Q: Which surface of this Micrococcaceae serine protease does the nanobody cover?

A: A patch of hydrophobic strand residues and the loops beside them, which offer acidic side chains and exposed backbone. Every structure and binding outcome here is computed, not measured.

Q: Here is the target: MDFEKVVAPLLTLVPGTDIVRFGSGFFVRISGEVFLTTTAHLCDFELAPRAEWDVWANQIFLIDTKSSLGEGEMTTLANFELFTPDHDNERVPRFKYLLRAERPGTIADLILIPIQTDNPVLDMYDAFDLPADIGAHMAGEMVTQLGRRSDFPALSVAQHHSTQSAGPVRIMFPNGQEGDSGGPAIDKGGNLVGMNVGSHVNLSDHAMLMSPEAIVALAASVNGVVPNWPQFAPAS

And the starting nanobody, our first parent, numbered sequentially: DVQLQESGGGLVQAGGSLRLSCAASGSTSRIFSMGWWRQAPGKEREFVARIFLKTTTDLADSVKGRFTISIDSAENTLALQMNRLKPEDTAVYYCFAISNDKYWGQGTQVTVSS

A model of the two together, with the target as the first chain:
Amino acid sequence: MDFEKVVAPLLTLVPGTDIVRFGSGFFVRISGEVFLTTTAHLCDFELAPRAEWDVWANQIFLIDTKSSLGEGEMTTLANFELFTPDHDNERVPRFKYLLRAERPGTIADLILIPIQTDNPVLDMYDAFDLPADIGAHMAGEMVTQLGRRSDFPALSVAQHHSTQSAGPVRIMFPNGQEGDSGGPAIDKGGNLVGMNVGSHVNLSDHAMLMSPEAIVALAASVNGVVPNWPQFAPAS
Amino acid sequence: DVQLQESGGGLVQAGGSLRLSCAASGSTSRIFSMGWWRQAPGKEREFVARIFLKTTTDLADSVKGRFTISIDSAENTLALQMNRLKPEDTAVYYCFAISNDKYWGQGTQVTVSS
């Protein structure tokens, strides 16, 4: 497995501010559809308790790793618009989402951005085929975190181990670092254990992973996230 | 570390123009964004303009159409062209740069007399 082709270095800009956020993402294929997977908090400046799209980034920039290592100039490989251009001064999301504040007591820091299957970015990055590539989460088993950390956009690889689960969340030790958020954690076979979403709420030395099952469930959801986003409503 | 040096501030009549510059030195290869904030006496800092990856610009509504932000890609020198200046534009203008951390310049005074 070529880790450079698994974890994508992502940046966002919040309009009208100096806020630049960086993090990680990866691609999944579910029932023939491809999504860019990352955290909602990469895009939402306020980590708002509800969908307040005015404070969200307009797009995600995928950074070209070849141009940005060492003394090279930082450039983009691709960008993904988060909202459709809309008439009524309302931003309409082009992504499926679970927001933490909308689901108290459940980790909800996940967005799925649909990617056209002929998009050239898919020649540069591999996707996990879900549910087939769902990795095991067994206490004590080794887990490898892939991320784009403080040496952004350089690849970072770190070893962790699985601990417990809590609903849609898998937990690992030790905690990750800034920039690991949105990045995949994988087992020895290269299968997806989960997506890093940050520190555990009560165990600050542990990290939370959004489970691959939660990713699959969000991808399959119908009218559950954004009622006026019909391109993601399933056909009955 | 990144060091930022502003220049080009001064006194100008309303309706006039000024060009601010900000030279970045040090560990500049990983800078993602550069821009300007301003702070008028007794007021909070206000976002003015930003350029991301030397191509994507964003300007505050209060300066759109009057100010232009650009960067000299060879020298990592940021410029803010300020036209049709108003007394309300009077402030200390701070350059910023963002990489893995955020860096600020010392500020340059712009005074627009009526």

Does S29R, I98F and S99A give the target a stronger partner?

A: No, a much weaker one is predicted. In the parent, CDR3's I98 lies against target D18 and V20, while both serines contribute little. The candidate has no reliable placement, so the cause is unclear.

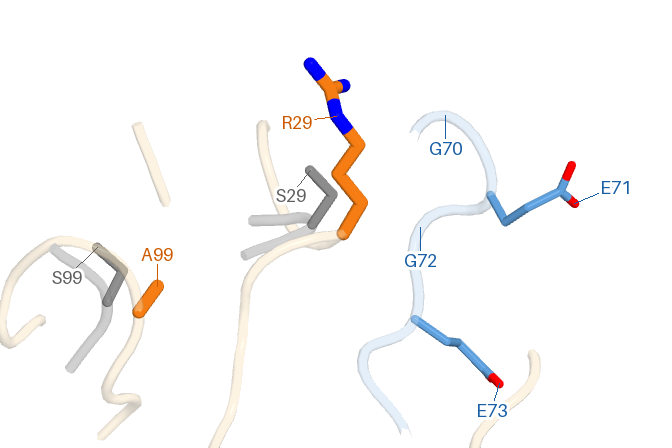
S29R and S99A near target G70 to E73, with old side chains gray, new ones orange and target residues blue. Dashes in these pictures mark polar contacts in a single prediction; only those that persist from model to model count as bonds in the text.

Q: True or false: K54D with N100L changes binding very little.

A: False; predicted binding deteriorates sharply. CDR2's K54 forms a salt bridge with target E73, which aspartate might repel; N100 has no steady contact. With the pose uncertain, that remains an inference.

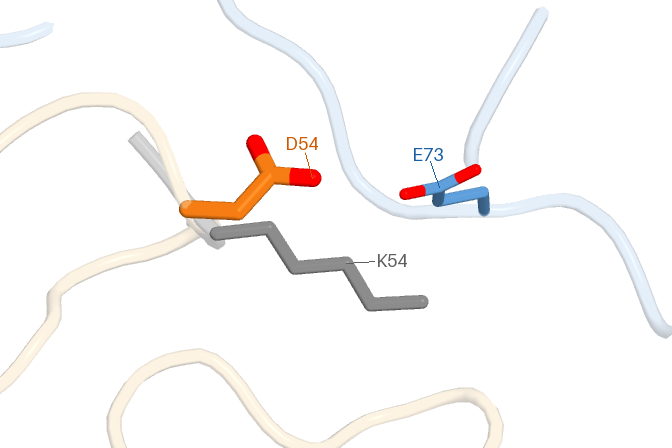
K54D beside target E73, overlaid on the parent's pose.

Q: Is R30P with F52W worth synthesizing for tighter binding?

A: No, it is predicted to bind far worse, with no dependable pose. Proline cannot keep the salt bridge from CDR1's R30 to target D151. Tryptophan may crowd target L11, L13 and F61, where CDR2's F52 sits.

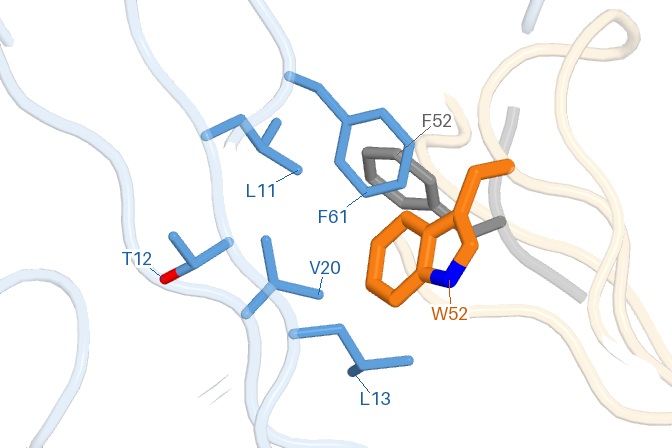
F52W among target L11, L13 and F61.

Q: Is the F32G, R50I and F52W candidate a weaker or stronger partner?

A: Much weaker in the prediction, and its placement is unresolved. Glycine removes the CDR1 ring covering target L11, V20 and M74. Isoleucine cannot reproduce the hydrogen bond from CDR2's R50 to target T17's backbone, and tryptophan again adds bulk.

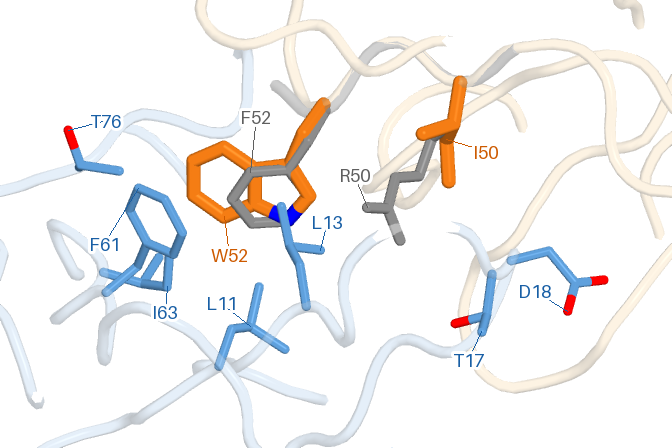
F52W and R50I near target L13, T17 and F61, overlaid on the parent's pose.

Q: Should I expect S33N, F52L and F96W to leave binding intact?

A: Expect a change for the worse. S33 grazes target V20, F52 covers the hydrophobic strands, and CDR3's F96 rests on target D18. No trustworthy pose emerges to explain the decline.

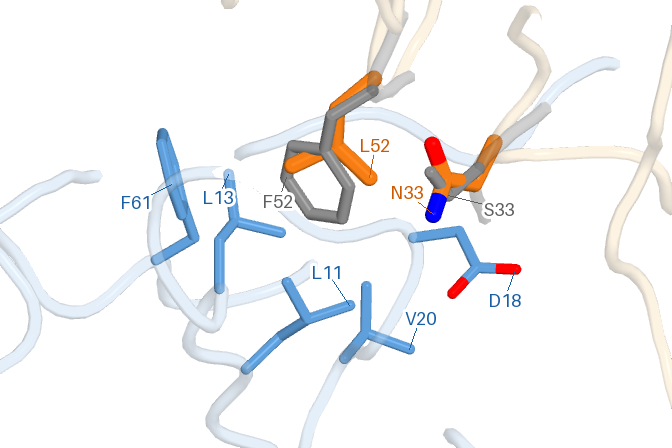
F52L and S33N near target L13, V20 and F61.

Q: Does R30W with F32L make a stronger partner?

A: No, a far weaker one, as modelled. It gives up the charge pairing with target D151 and shrinks the side chain over target L11, V20 and M74. Its position is too uncertain to apportion blame.

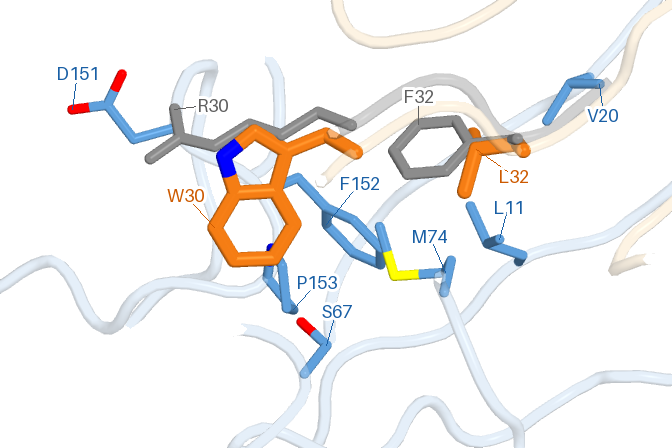
R30W and F32L near target L11, M74 and D151.

Q: True or false: R30Y, R50P and I98K make little difference.

A: False; computed binding falls steeply, without a settled pose. Both arginines' polar contacts are forfeited, proline may distort CDR2, and lysine brings charge beside hydrophobic target V20.

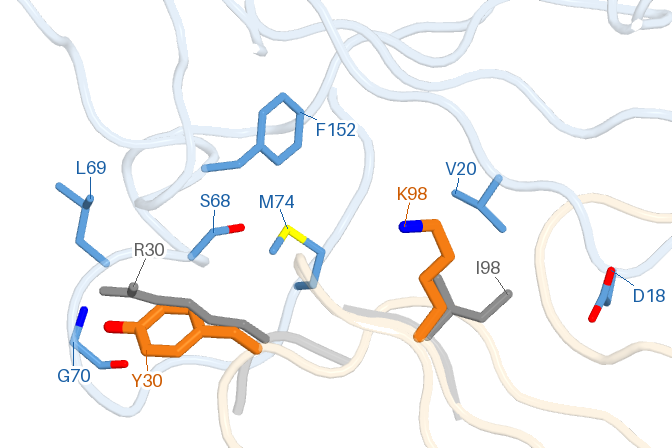
R30Y and I98K near target D18, V20 and L69, overlaid on the parent's pose.

Q: Is L53F with D58E worth synthesizing?

A: Likely yes; predicted binding improves greatly, and this becomes the parent. In CDR2, L53 contacts target M74, T75 and T76; phenylalanine gives up T75 but reaches L11, F61 and I63, plausibly filling the hydrophobic patch better. E58 keeps the hydrogen bond to target G16's backbone and adds contact with P15. Meanwhile, R30 trades target D151 for the loop at E71 and G72. Neither substitution can be credited alone.

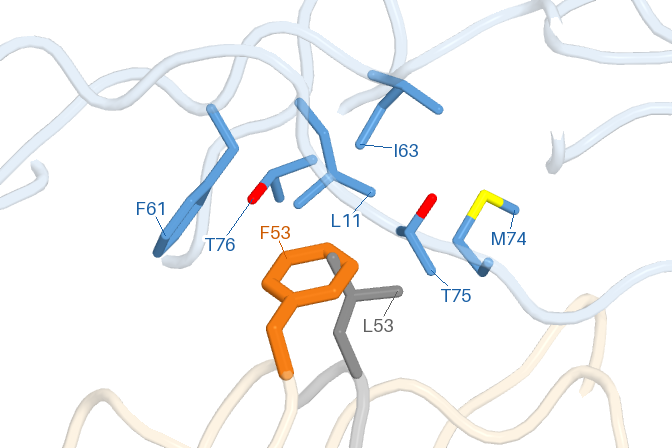
L53F among target F61, I63 and M74.

Q: Is S29R, R30G and T56V weaker or stronger?

A: Neither, by prediction, so the parent stays. R29 loses serine's hydrogen bond to target E71. G30 sheds arginine's side-chain bonds but pairs backbone to backbone with target G72. CDR2's V56 meets target F61 as threonine does. New contacts from F32 and N100 to target L69 may compensate.

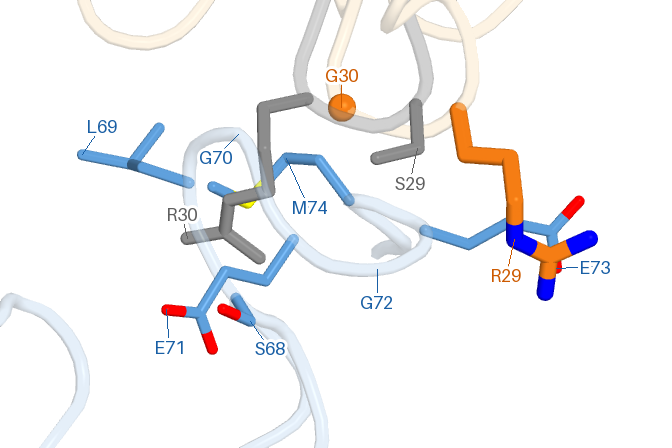
R30G and S29R along target S68 to M74.

Q: Should R30S, F52V and I98M leave binding intact, or change it?

A: Change it for the better, the prediction says, making this the parent. Replacing arginine's wider network, S30 touches target L69 and hydrogen-bonds to the G70 and G72 backbone. N100 gains a backbone bond to target L69, so a smaller residue may let that loop settle closer. V52 retains target L13 and F61, while M98 leaves target V20 and only brushes L13 and D18. K54's salt bridge disappears, so it seems dispensable here.

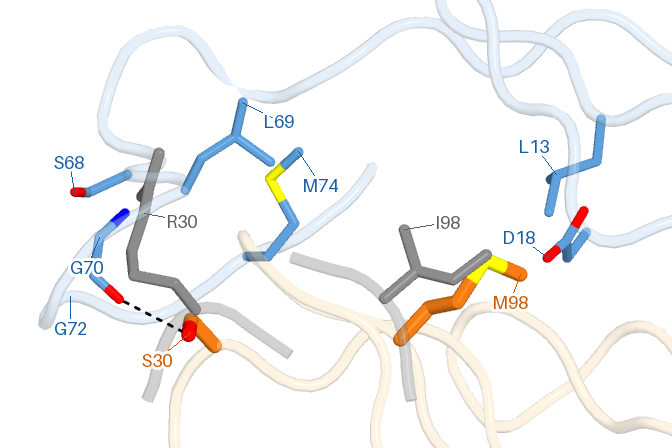
R30S and I98M near target D18, L69, G70 and G72.

Q: Does S30R, F53Y and E58Q give a stronger partner?

A: No, a much weaker one is expected, with no reliable pose. Position 30 regains its bulk, position 58 loses its charge near target P15 and G16, and tyrosine brings a hydroxyl toward hydrophobic target F61 and I63.

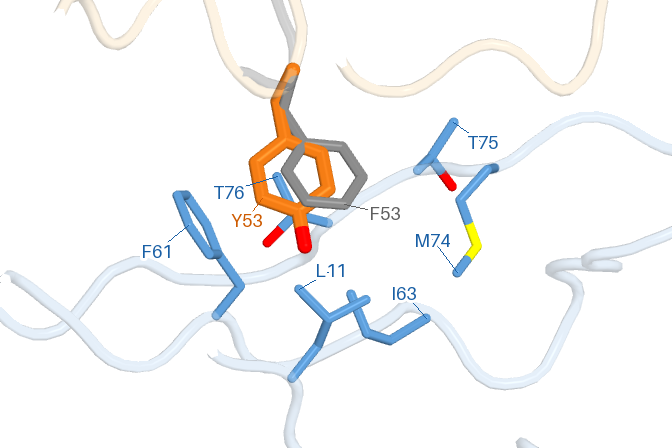
F53Y near target F61, I63 and M74, overlaid on the parent's pose.

Q: True or false: S29F, E58F and F96L barely affect binding.

A: False; modelled binding drops heavily. F29 and F58 lie against the target's loops but lose the hydrogen bonds to its E71 and G16 backbone. L96 hardly reaches target D18, and S30's bonds to target G70 and G72 vanish. Added bulk apparently fails to repay those losses.

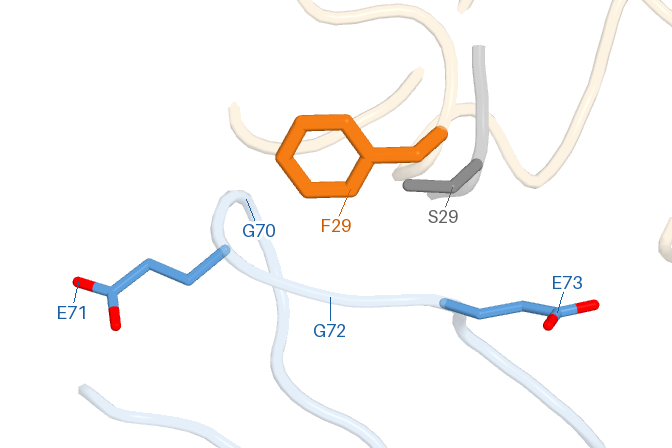
S29F beside target E71 and G72.

Q: Is S30G with M98F worth synthesizing?

A: Probably not; predicted binding is about unchanged, and the parent stays. G30 loses serine's hydrogen bonds and N100 its bond to target L69, but F98 gains contact with target V20, perhaps offsetting them.

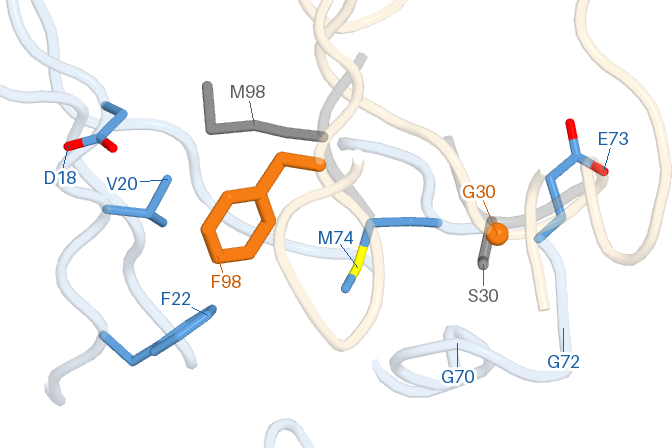
S30G and M98F near target V20, G70 and G72.

Q: Is S29D, F53Y and T56L weaker or stronger?

A: Far weaker, in a prediction where the nanobody shifts. D29 loses contact with the target, possibly repelled by its E71. Y53 leaves target F61 and I63 for F22, L69 and neighbors, while L56 spreads from F61 over the vacated patch. S30's loop bonds break.

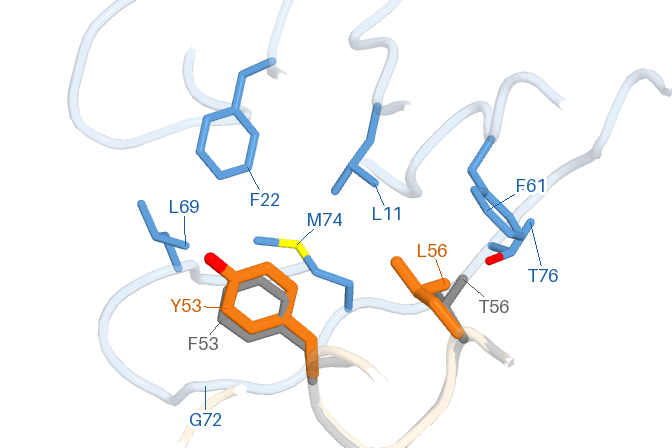
F53Y and T56L near target F22, F61 and M74, with the parent overlaid on the new pose.

Q: Should F32V with K102G leave binding intact?

A: No, expect a large loss, with the pose undetermined. Valine probably cannot span target L11, V20, L69 and M74 as F32 does. Glycine removes the salt bridge from CDR3's K102 to target D18.

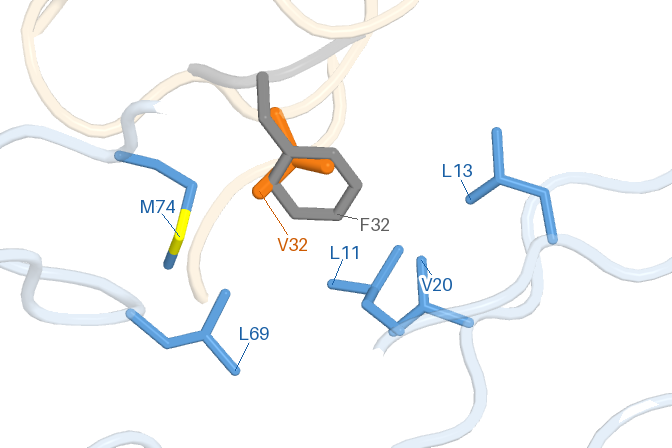
F32V among target L11, V20, L69 and M74.

Q: Does R50L with T56S make a stronger partner?

A: No, computed binding is much weaker. R50 lies along target L13 and hydrogen-bonds to the V14 and T17 backbone; leucine only skims L13 and T17. S56 still meets target F61, which suggests arginine is the greater loss, though S30's bond to target G70 also goes.

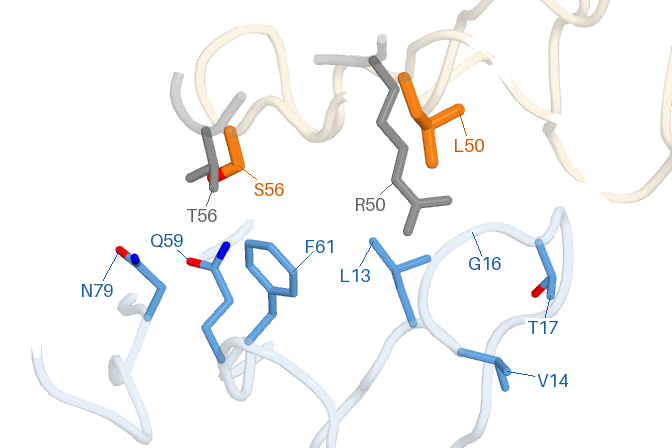
R50L and T56S near target L13, V14, T17 and F61.

Q: True or false: F53L, M98H and N100Y change little.

A: False; predicted binding deteriorates greatly. L53 keeps most of phenylalanine's contacts but loses target T76. H98 gains a hydrogen bond to target D18's backbone, and Y100 leaves target L69 for F22 and F152. S30's bonds break too, so disturbing that loop may outweigh the gains.

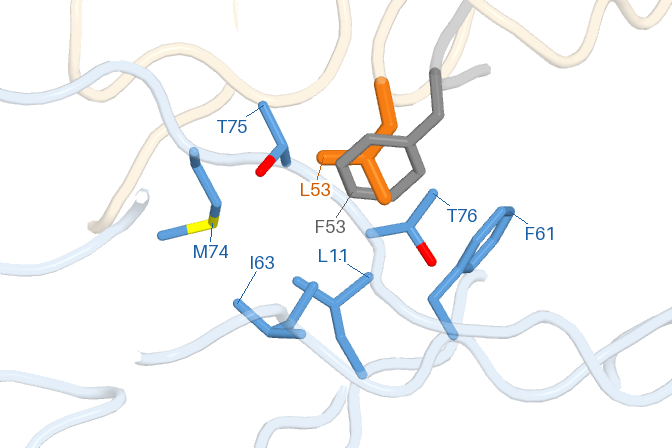
F53L among target F61, I63, M74 and T76.

Q: Which design comes out best?

A: The one carrying R30S, F52V, L53F, D58E and I98M, with a confidently modelled interface and far better predicted binding than the start: DVQLQESGGGLVQAGGSLRLSCAASGSTSSIFSMGWWRQAPGKEREFVARIVFKTTTELADSVKGRFTISIDSAENTLALQMNRLKPEDTAVYYCFAMSNDKYWGQGTQVTVSS

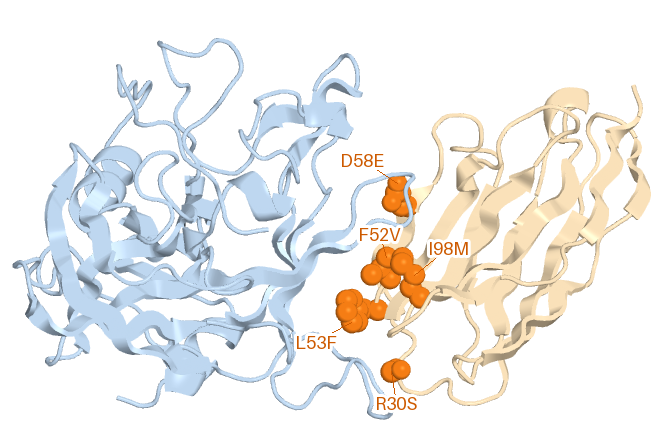
The final complex, with the target pale blue, the binder pale orange and substituted side chains as orange spheres.

Q: What does this target want from a binder?

A: The predictions favor phenylalanines at binder positions 32 and 53, covering target L11, V20, F61, I63 and M74, with valine sufficient at 52. They favor side chains that hydrogen-bond to exposed loop backbone: R50 to target V14 and T17, E58 to G16, and a small serine at 30 to G70. Binder K102 supplies a positive charge for target D18, with F96 and framework W37 alongside. Position 98 appears more flexible.

They argue against shrinking F32, replacing R50, tryptophan at 52, tyrosine at 53, and aromatics at 30 or 58. Every substitution comes with others, so these preferences are inferred from combinations.